The target was a DUF6668 family protein from Nesterenkonia.

Target sequence: MPWPRIPVQDHRLITVAGLHGGAGTSTVTAMLGEQALDAGTGWPVASGWVRPLPRLGVVVVARTHWAGVAAAEDFTQQWLAGELNDSRLLGLILVDDAPRLLEWQRRAVKRLVRKAPLGAHIPWVESWRVQPPDFTKPPKRLQKITRQFHQSAEEEEA

Starting minibinder: MPLSPEERSYQRALRRQGQDARAIVRAAREAIEDGDDEFLEILAKSMERAAEELLEIIERHRQ

Predicted starting complex, target first:
């Protein structure tokens, strides 16, 4: 089944898209900063009056629960087959929604992060259950993820 | 020796293409292990497109 396209007129450096509802796009967008747009669920494609339309740089997000893993498997297979070239895939971020992963989830995360140009895994953060993430002093792991995606996105020509 | 903005952009484009190619090659290795010849053929076509894009990047820089 083809991924649904969503038109995006705000052509920021990074566009964040969820592979299912509740994937964590707002959290990932906040982590990536002001140059990131939360596009919601779907595959974003540039739209608007400006020509030529840019090729958006997209980060896709999924949870590590069963449905999120299934969505990420389906997505990566379609991207690898060349079916999603209307925007540029920067990479895949998998976000935990439980404190511990089962063995099958750990294996799936290891497989999936290798099936995109960049892959990253955000483990469970207990404090996010009771307060919004504070990205003013992120852990080193999240800083590295942010830097990798910003560097990848900056390859655009002017 | 510092790189010009044009040279930095070229090097980033090459690195990006390498990341894409790496993902495709990893998937092809899995398809071989799984005996998934149909998907392997699709991935071979994706490799061909990746090679064409790489050549386009090189040609644009040469100009």
């Amino acid at each position: 089944m083809p991924w649904p396209r969503i038109p995006v007129q705000d052509h920021r450096l990074i566009t964040v898209a969820g592979l299912h509802g509740g994937a964590g796009t707002s959290t990932v967008t906040a982590m990536l900063g002001e140059q990131a747009l939360d596009a919601g669920t779907g595959w974003p494609v540039a739209s608007g009056w400006v020509r030529p339309l840019p090729r958006l740089g997209v980060v896709v997000v999924a949870r590590t629960h069963w449905a999120g893993v299934a969505a990420a498997e389906d997505f990566t297979q379609q991207w690898l087959a060349g079916e999603l070239n209307d925007s540029r895939l920067l990479g895949l971020i998998l976000v935990d929604d439980a404190p511990r992963l089962l063995e099958w989830q750990r294996r799936a995360v290891k497989r999936l992060v290798r099936k995109a140009p960049l892959g990253a895994h955000i483990p469970w953060v207990e404090s996010w259950r009771v307060q919004p993430p504070d990205f003013t002093k992120p852990p080193k792991r999240l800083q590295k993820i942010t830097r990798q995606f910003h560097q990848s996105a900056e390859e655009e020509e002017a | 020796m510092p790189l010009s903005p044009e040279e930095r952009s070229y090097q980033r484009a090459l690195r990006r293409q390498g990341q894409d190619a790496r993902a495709i090659v990893r998937a092809a290795r899995e398809a071989i292990e799984d005996g998934d010849d149909e998907f392997l053929e699709i991935l071979a076509k994706s490799m061909e497109r990746a090679a064409e894009e790489l050549l386009e990047i090189i040609e644009r820089h040469r100009q």

All structures and binding effects here were computed rather than measured, and the predictions may be mistaken.

The first candidate combined D20N in the binder's first helix with F39A in its second. Neither old residue had assignable contacts, since the model could not place the starting design reliably. The pair ranked lower. Its placement was just as uncertain, leaving no contacts to explain the drop.

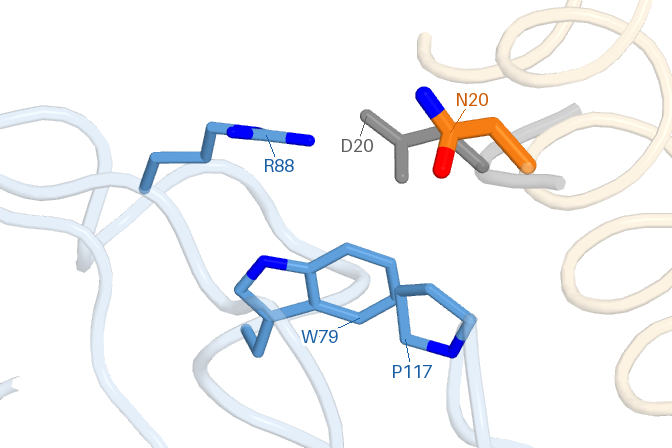
D20N near target W79, R88 and P117, with the old side chain gray, the new one orange and target residues blue. Dashes in these pictures mark polar contacts in a single prediction; only those that persist from model to model count as bonds in the text.

Q19L, also made on the starting design, replaced a first-helix glutamine with no established partners. This candidate was predicted to bind more weakly. It did not dock convincingly either, so the reason was unclear.

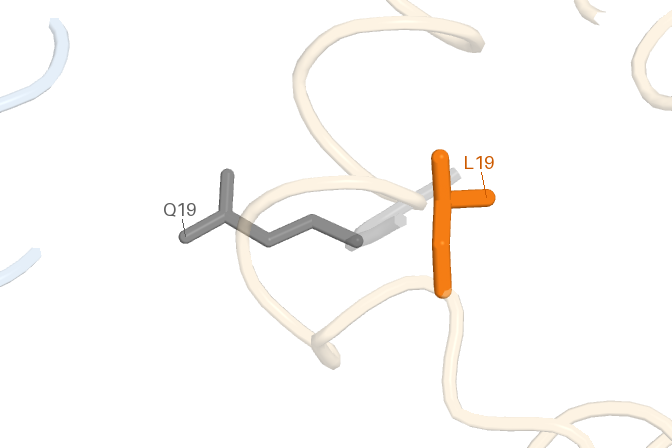
Q19L, with the old binder overlaid on the new pose and no target residue close enough to draw.

D20V returned to the aspartate, whose contacts were still unknown, and changed it alone. The candidate ranked far higher and became the baseline. The binder now had a defined pose, with V20 against target W79 and P117. A compact hydrocarbon side chain probably suited those two rings better than a carboxylate, which is costly to strip of water.

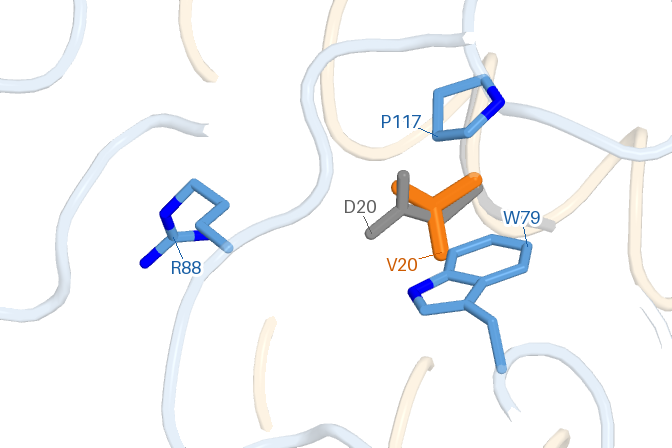
D20V with target W79, R88 and P117.

Further along the first helix, E30Y replaced a glutamate that only grazed target K115. It was predicted to destabilize the complex severely, and the defined pose was lost. Even with so little direct contact, the negative charge may have mattered beside a basic stretch of the target, or the ring may have been too bulky.

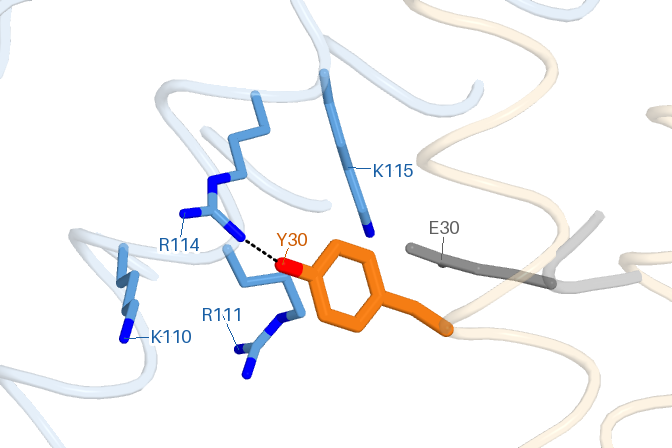
E30Y with target K110, R111, R114 and K115.

The next candidate paired Q19F with A23W. Binder Q19 had rested on target P117 and L118, and A23 on target W79 and A116. By the model, this version was far less likely to bind, and it had no dependable placement. Two aromatics a helical turn apart may have crowded the interface, though their effects could not be separated.

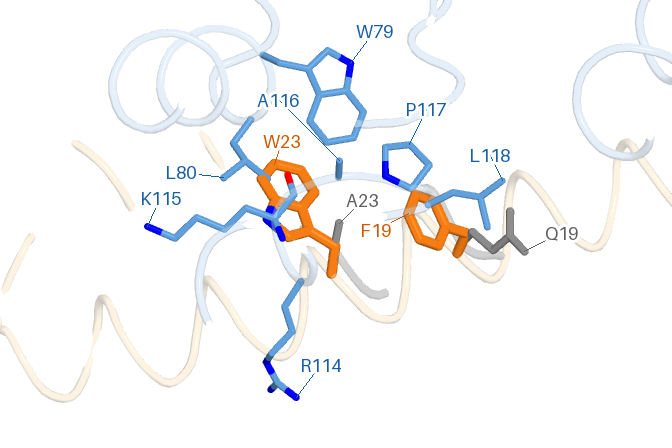
Q19F and A23W overlaid on the earlier pose, with target W79, L80 and R114 through L118.

A27I enlarged a first-helix alanine that lay against target L80. It ranked much worse, and the model could no longer settle on a pose. Isoleucine is a reasonable chemical partner for leucine, so the likelier problem was room for its branched side chain.

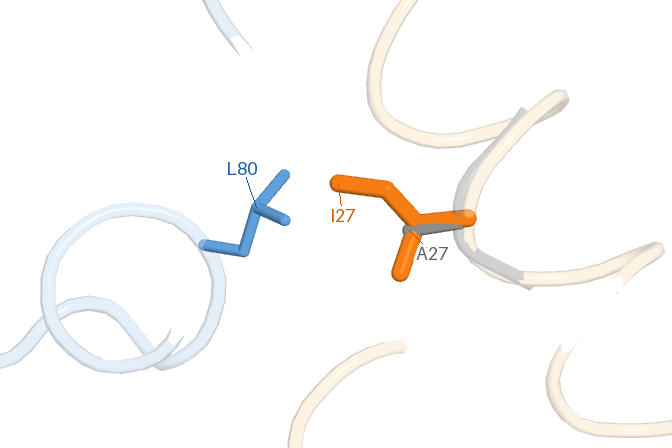
A27I overlaid on the earlier pose, with target L80.

Q19V came together with R49H. The glutamine had contacted target P117 and L118, while the second-helix arginine had hydrogen-bonded to the backbone of target A81. Predicted binding was much weaker, with no reliable docking. Histidine may have been too short to keep that bond, and valine favors helices less than glutamine does, but neither was tested alone.

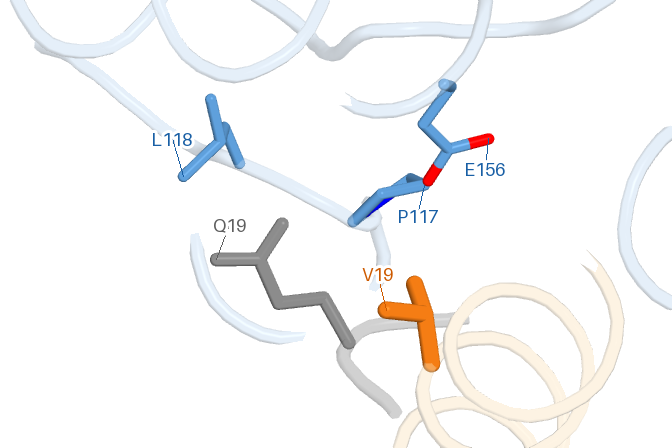
Q19V with target P117, L118 and E156.

In the second helix, S46N changed a serine that hydrogen-bonded to the backbone of target L80. The ranking was essentially unchanged, and the baseline was kept. N46 made the same bond, while binder R49 gained a hydrogen bond and packing with target N85. Either small polar residue apparently served, and the extra contacts brought no clear benefit.

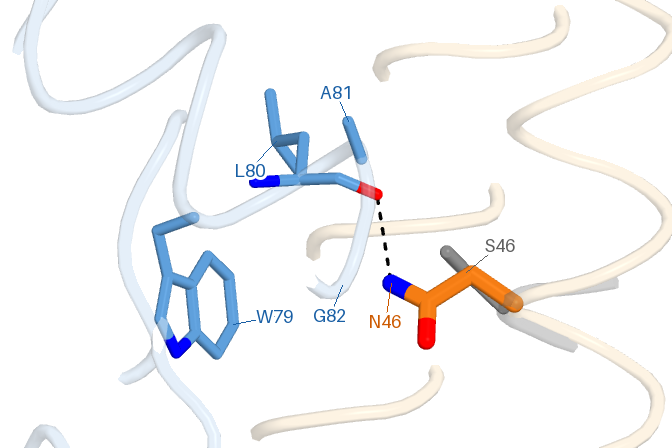
S46N with target W79, L80, A81 and G82.

Another candidate combined Q19I, at the contact with target P117 and L118, and E53K, at a second-helix glutamate that formed a salt bridge with target R55. It ranked far lower and lacked a trustworthy pose. Turning an attraction into a likely repulsion was a plausible cause, although the isoleucine could also have contributed.

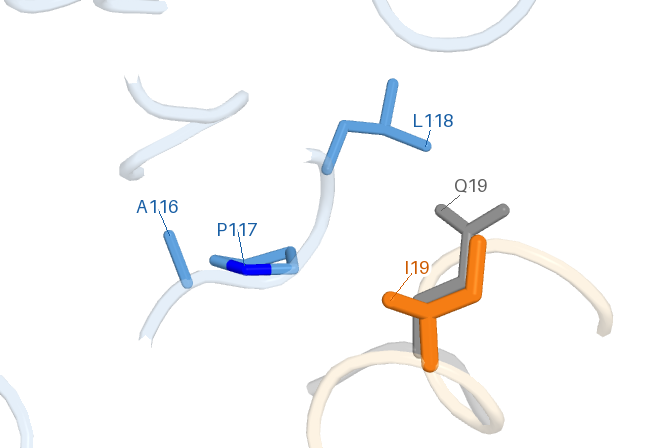
Q19I overlaid on the earlier pose, with target A116, P117 and L118.

A23L lengthened the alanine lying against target W79 and A116. The substitution was predicted to destabilize the complex. L23 kept both partners and reached target K115 and P117, while binder Q19 and R26 gained hydrogen bonds to the backbone of target P117 and R114, respectively. However, binder V20 lost target P117, and Q19 lost target L118. The leucine seemed to gain its contacts by shifting its neighbors out of better ones.

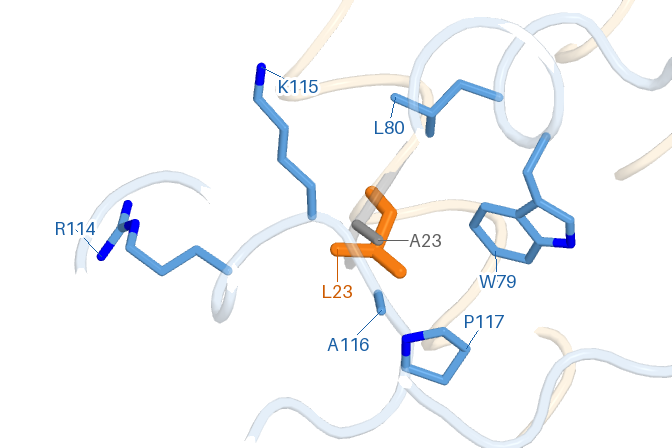
A23L with target W79, L80 and R114 through P117.

A27F put an aromatic ring in place of the alanine touching target L80. The model judged binding much less likely and found no convincing pose. Together with the isoleucine result, this suggested a gap too narrow for large side chains, even hydrophobic ones.

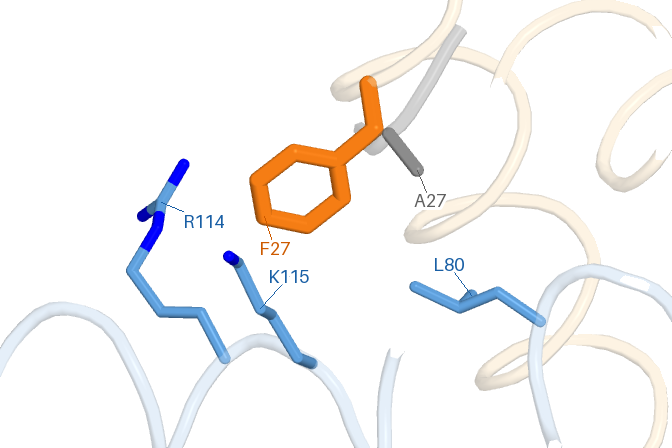
A27F overlaid on the earlier pose, with target L80, R114 and K115.

A23K introduced a long, charged side chain where alanine had met target W79 and A116. It ranked far below the baseline, and its placement became uncertain. Every larger residue tried here had appeared in a weaker-ranking design, pointing to limited space. Lysine probably added an unfavorable charge near target R114 and K115.

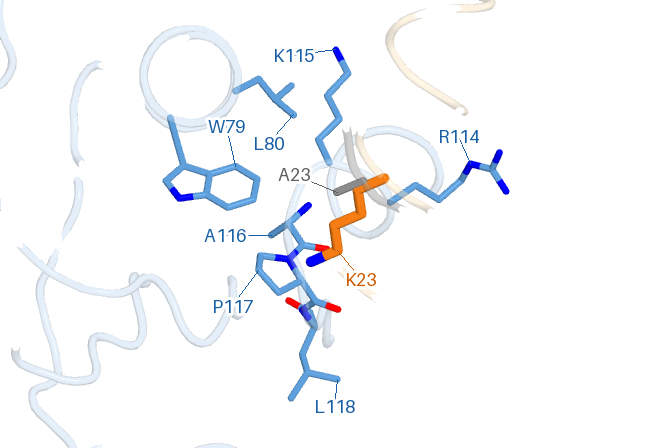
A23K overlaid on the earlier pose, with target W79, L80 and R114 through L118.

Near the start of the first helix, S9A removed a hydroxyl from a residue that just brushed target E155. Predicted binding stayed about level, so the serine was retained. A9 had no persistent target partner, suggesting that this peripheral contact had contributed little.

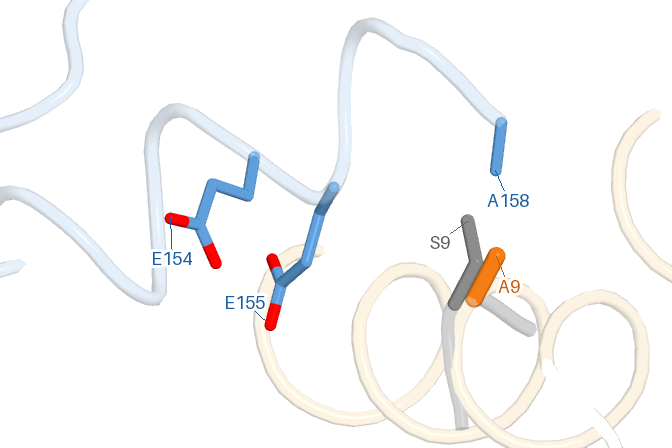
S9A with target E154, E155 and A158.

Q17M was then paired with E30H. Binder Q17 had no regular contact with the target, and E30 only lightly touched target K115. This candidate ranked much lower, without a reliable pose. As with E30Y, a ring had replaced the acid, making position 30 the likelier cause, though methionine's part remained unknown.

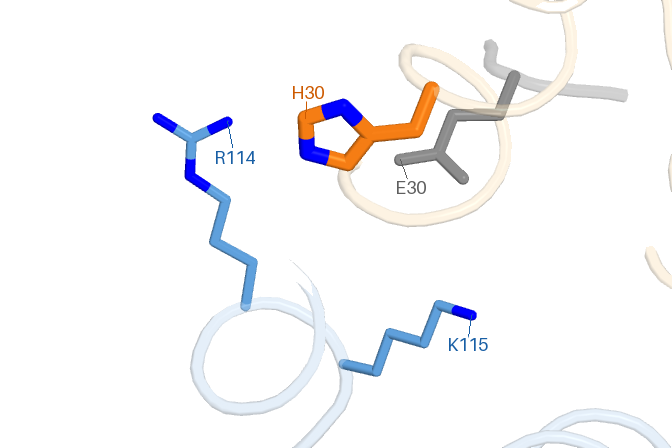
E30H with target R114 and K115.

Q19N shortened the glutamine on target P117 and L118, and the accompanying L55R replaced a second-helix leucine with no lasting target contact. The pair was predicted to bind more tightly, and both substitutions entered the baseline. N19 touched only target P117, while binder R55 stayed out of steady contact. The contacts did not explain the gain, and neither substitution could be credited separately.

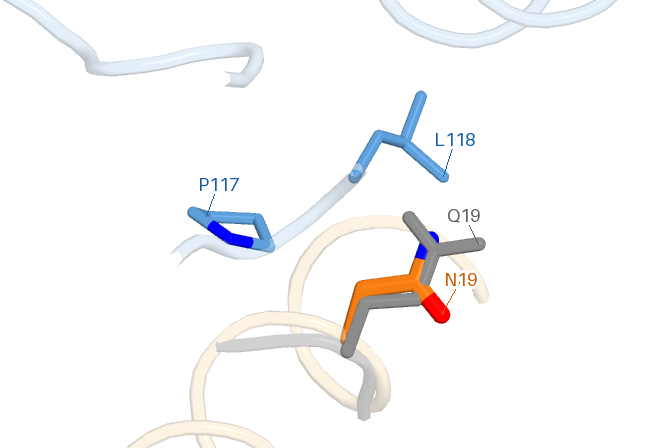
Q19N with target P117 and L118.

R26N replaced a first-helix arginine that lay against target R114, bringing two positive charges close together. It was predicted to stabilize the complex greatly and was carried forward. N26 still packed against that arginine and now hydrogen-bonded to both its side chain and its backbone. Binder A23 and A27 gained contact with target K115, and S9 with target E156, although binder R16 lost its salt bridge to target E155. Exchanging repulsion for a short, neutral hydrogen-bonding group probably let the helix sit closer.

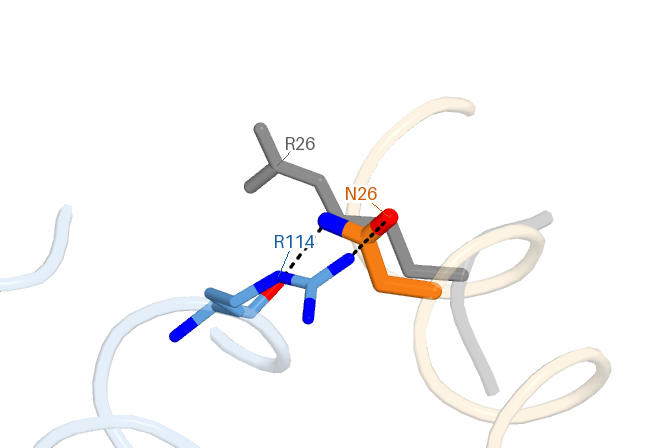
R26N with target R114.

That candidate was the best overall. Carrying D20V, Q19N, L55R and R26N, it ranked far above the starting design and had a confidently predicted interface.

Final minibinder: MPLSPEERSYQRALRRQGNVARAIVNAAREAIEDGDDEFLEILAKSMERAAEELREIIERHRQ

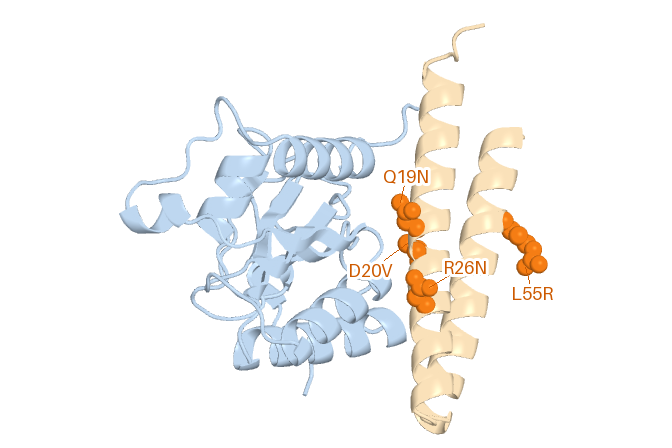
The final complex, with the target pale blue, the binder pale orange and side chains that differ from the start shown as orange spheres.

The predictions favored a compact hydrophobic center on the binder's first helix: valine at 20 against target W79 and P117, with alanines at 23 and 27 fitting against target W79, L80, K115 and A116. Beside it, they favored a neutral hydrogen-bonding residue at 26 facing target R114, and an acid at 30, which in the final model formed salt bridges with target R111 and K115. Asparagine suited position 19, though that evidence came from a double substitution.

On the second helix, binder F39, I42 and L43 covered target Q77, L80 and A81, while S46 and R49 bonded to the target backbone. Serine or asparagine served at 46. Binder R12 and D34 added salt bridges to target E154 and R111, respectively. Apart from position 46, none of these was tested individually.

The changes to avoid, by the model, were extra bulk at 23 or 27, a positive charge at 26 and a ring in place of the acid at 30. Hydrophobic residues at 19 and charge reversal at 53 also appeared only in lower-ranking candidates, although mostly alongside other substitutions.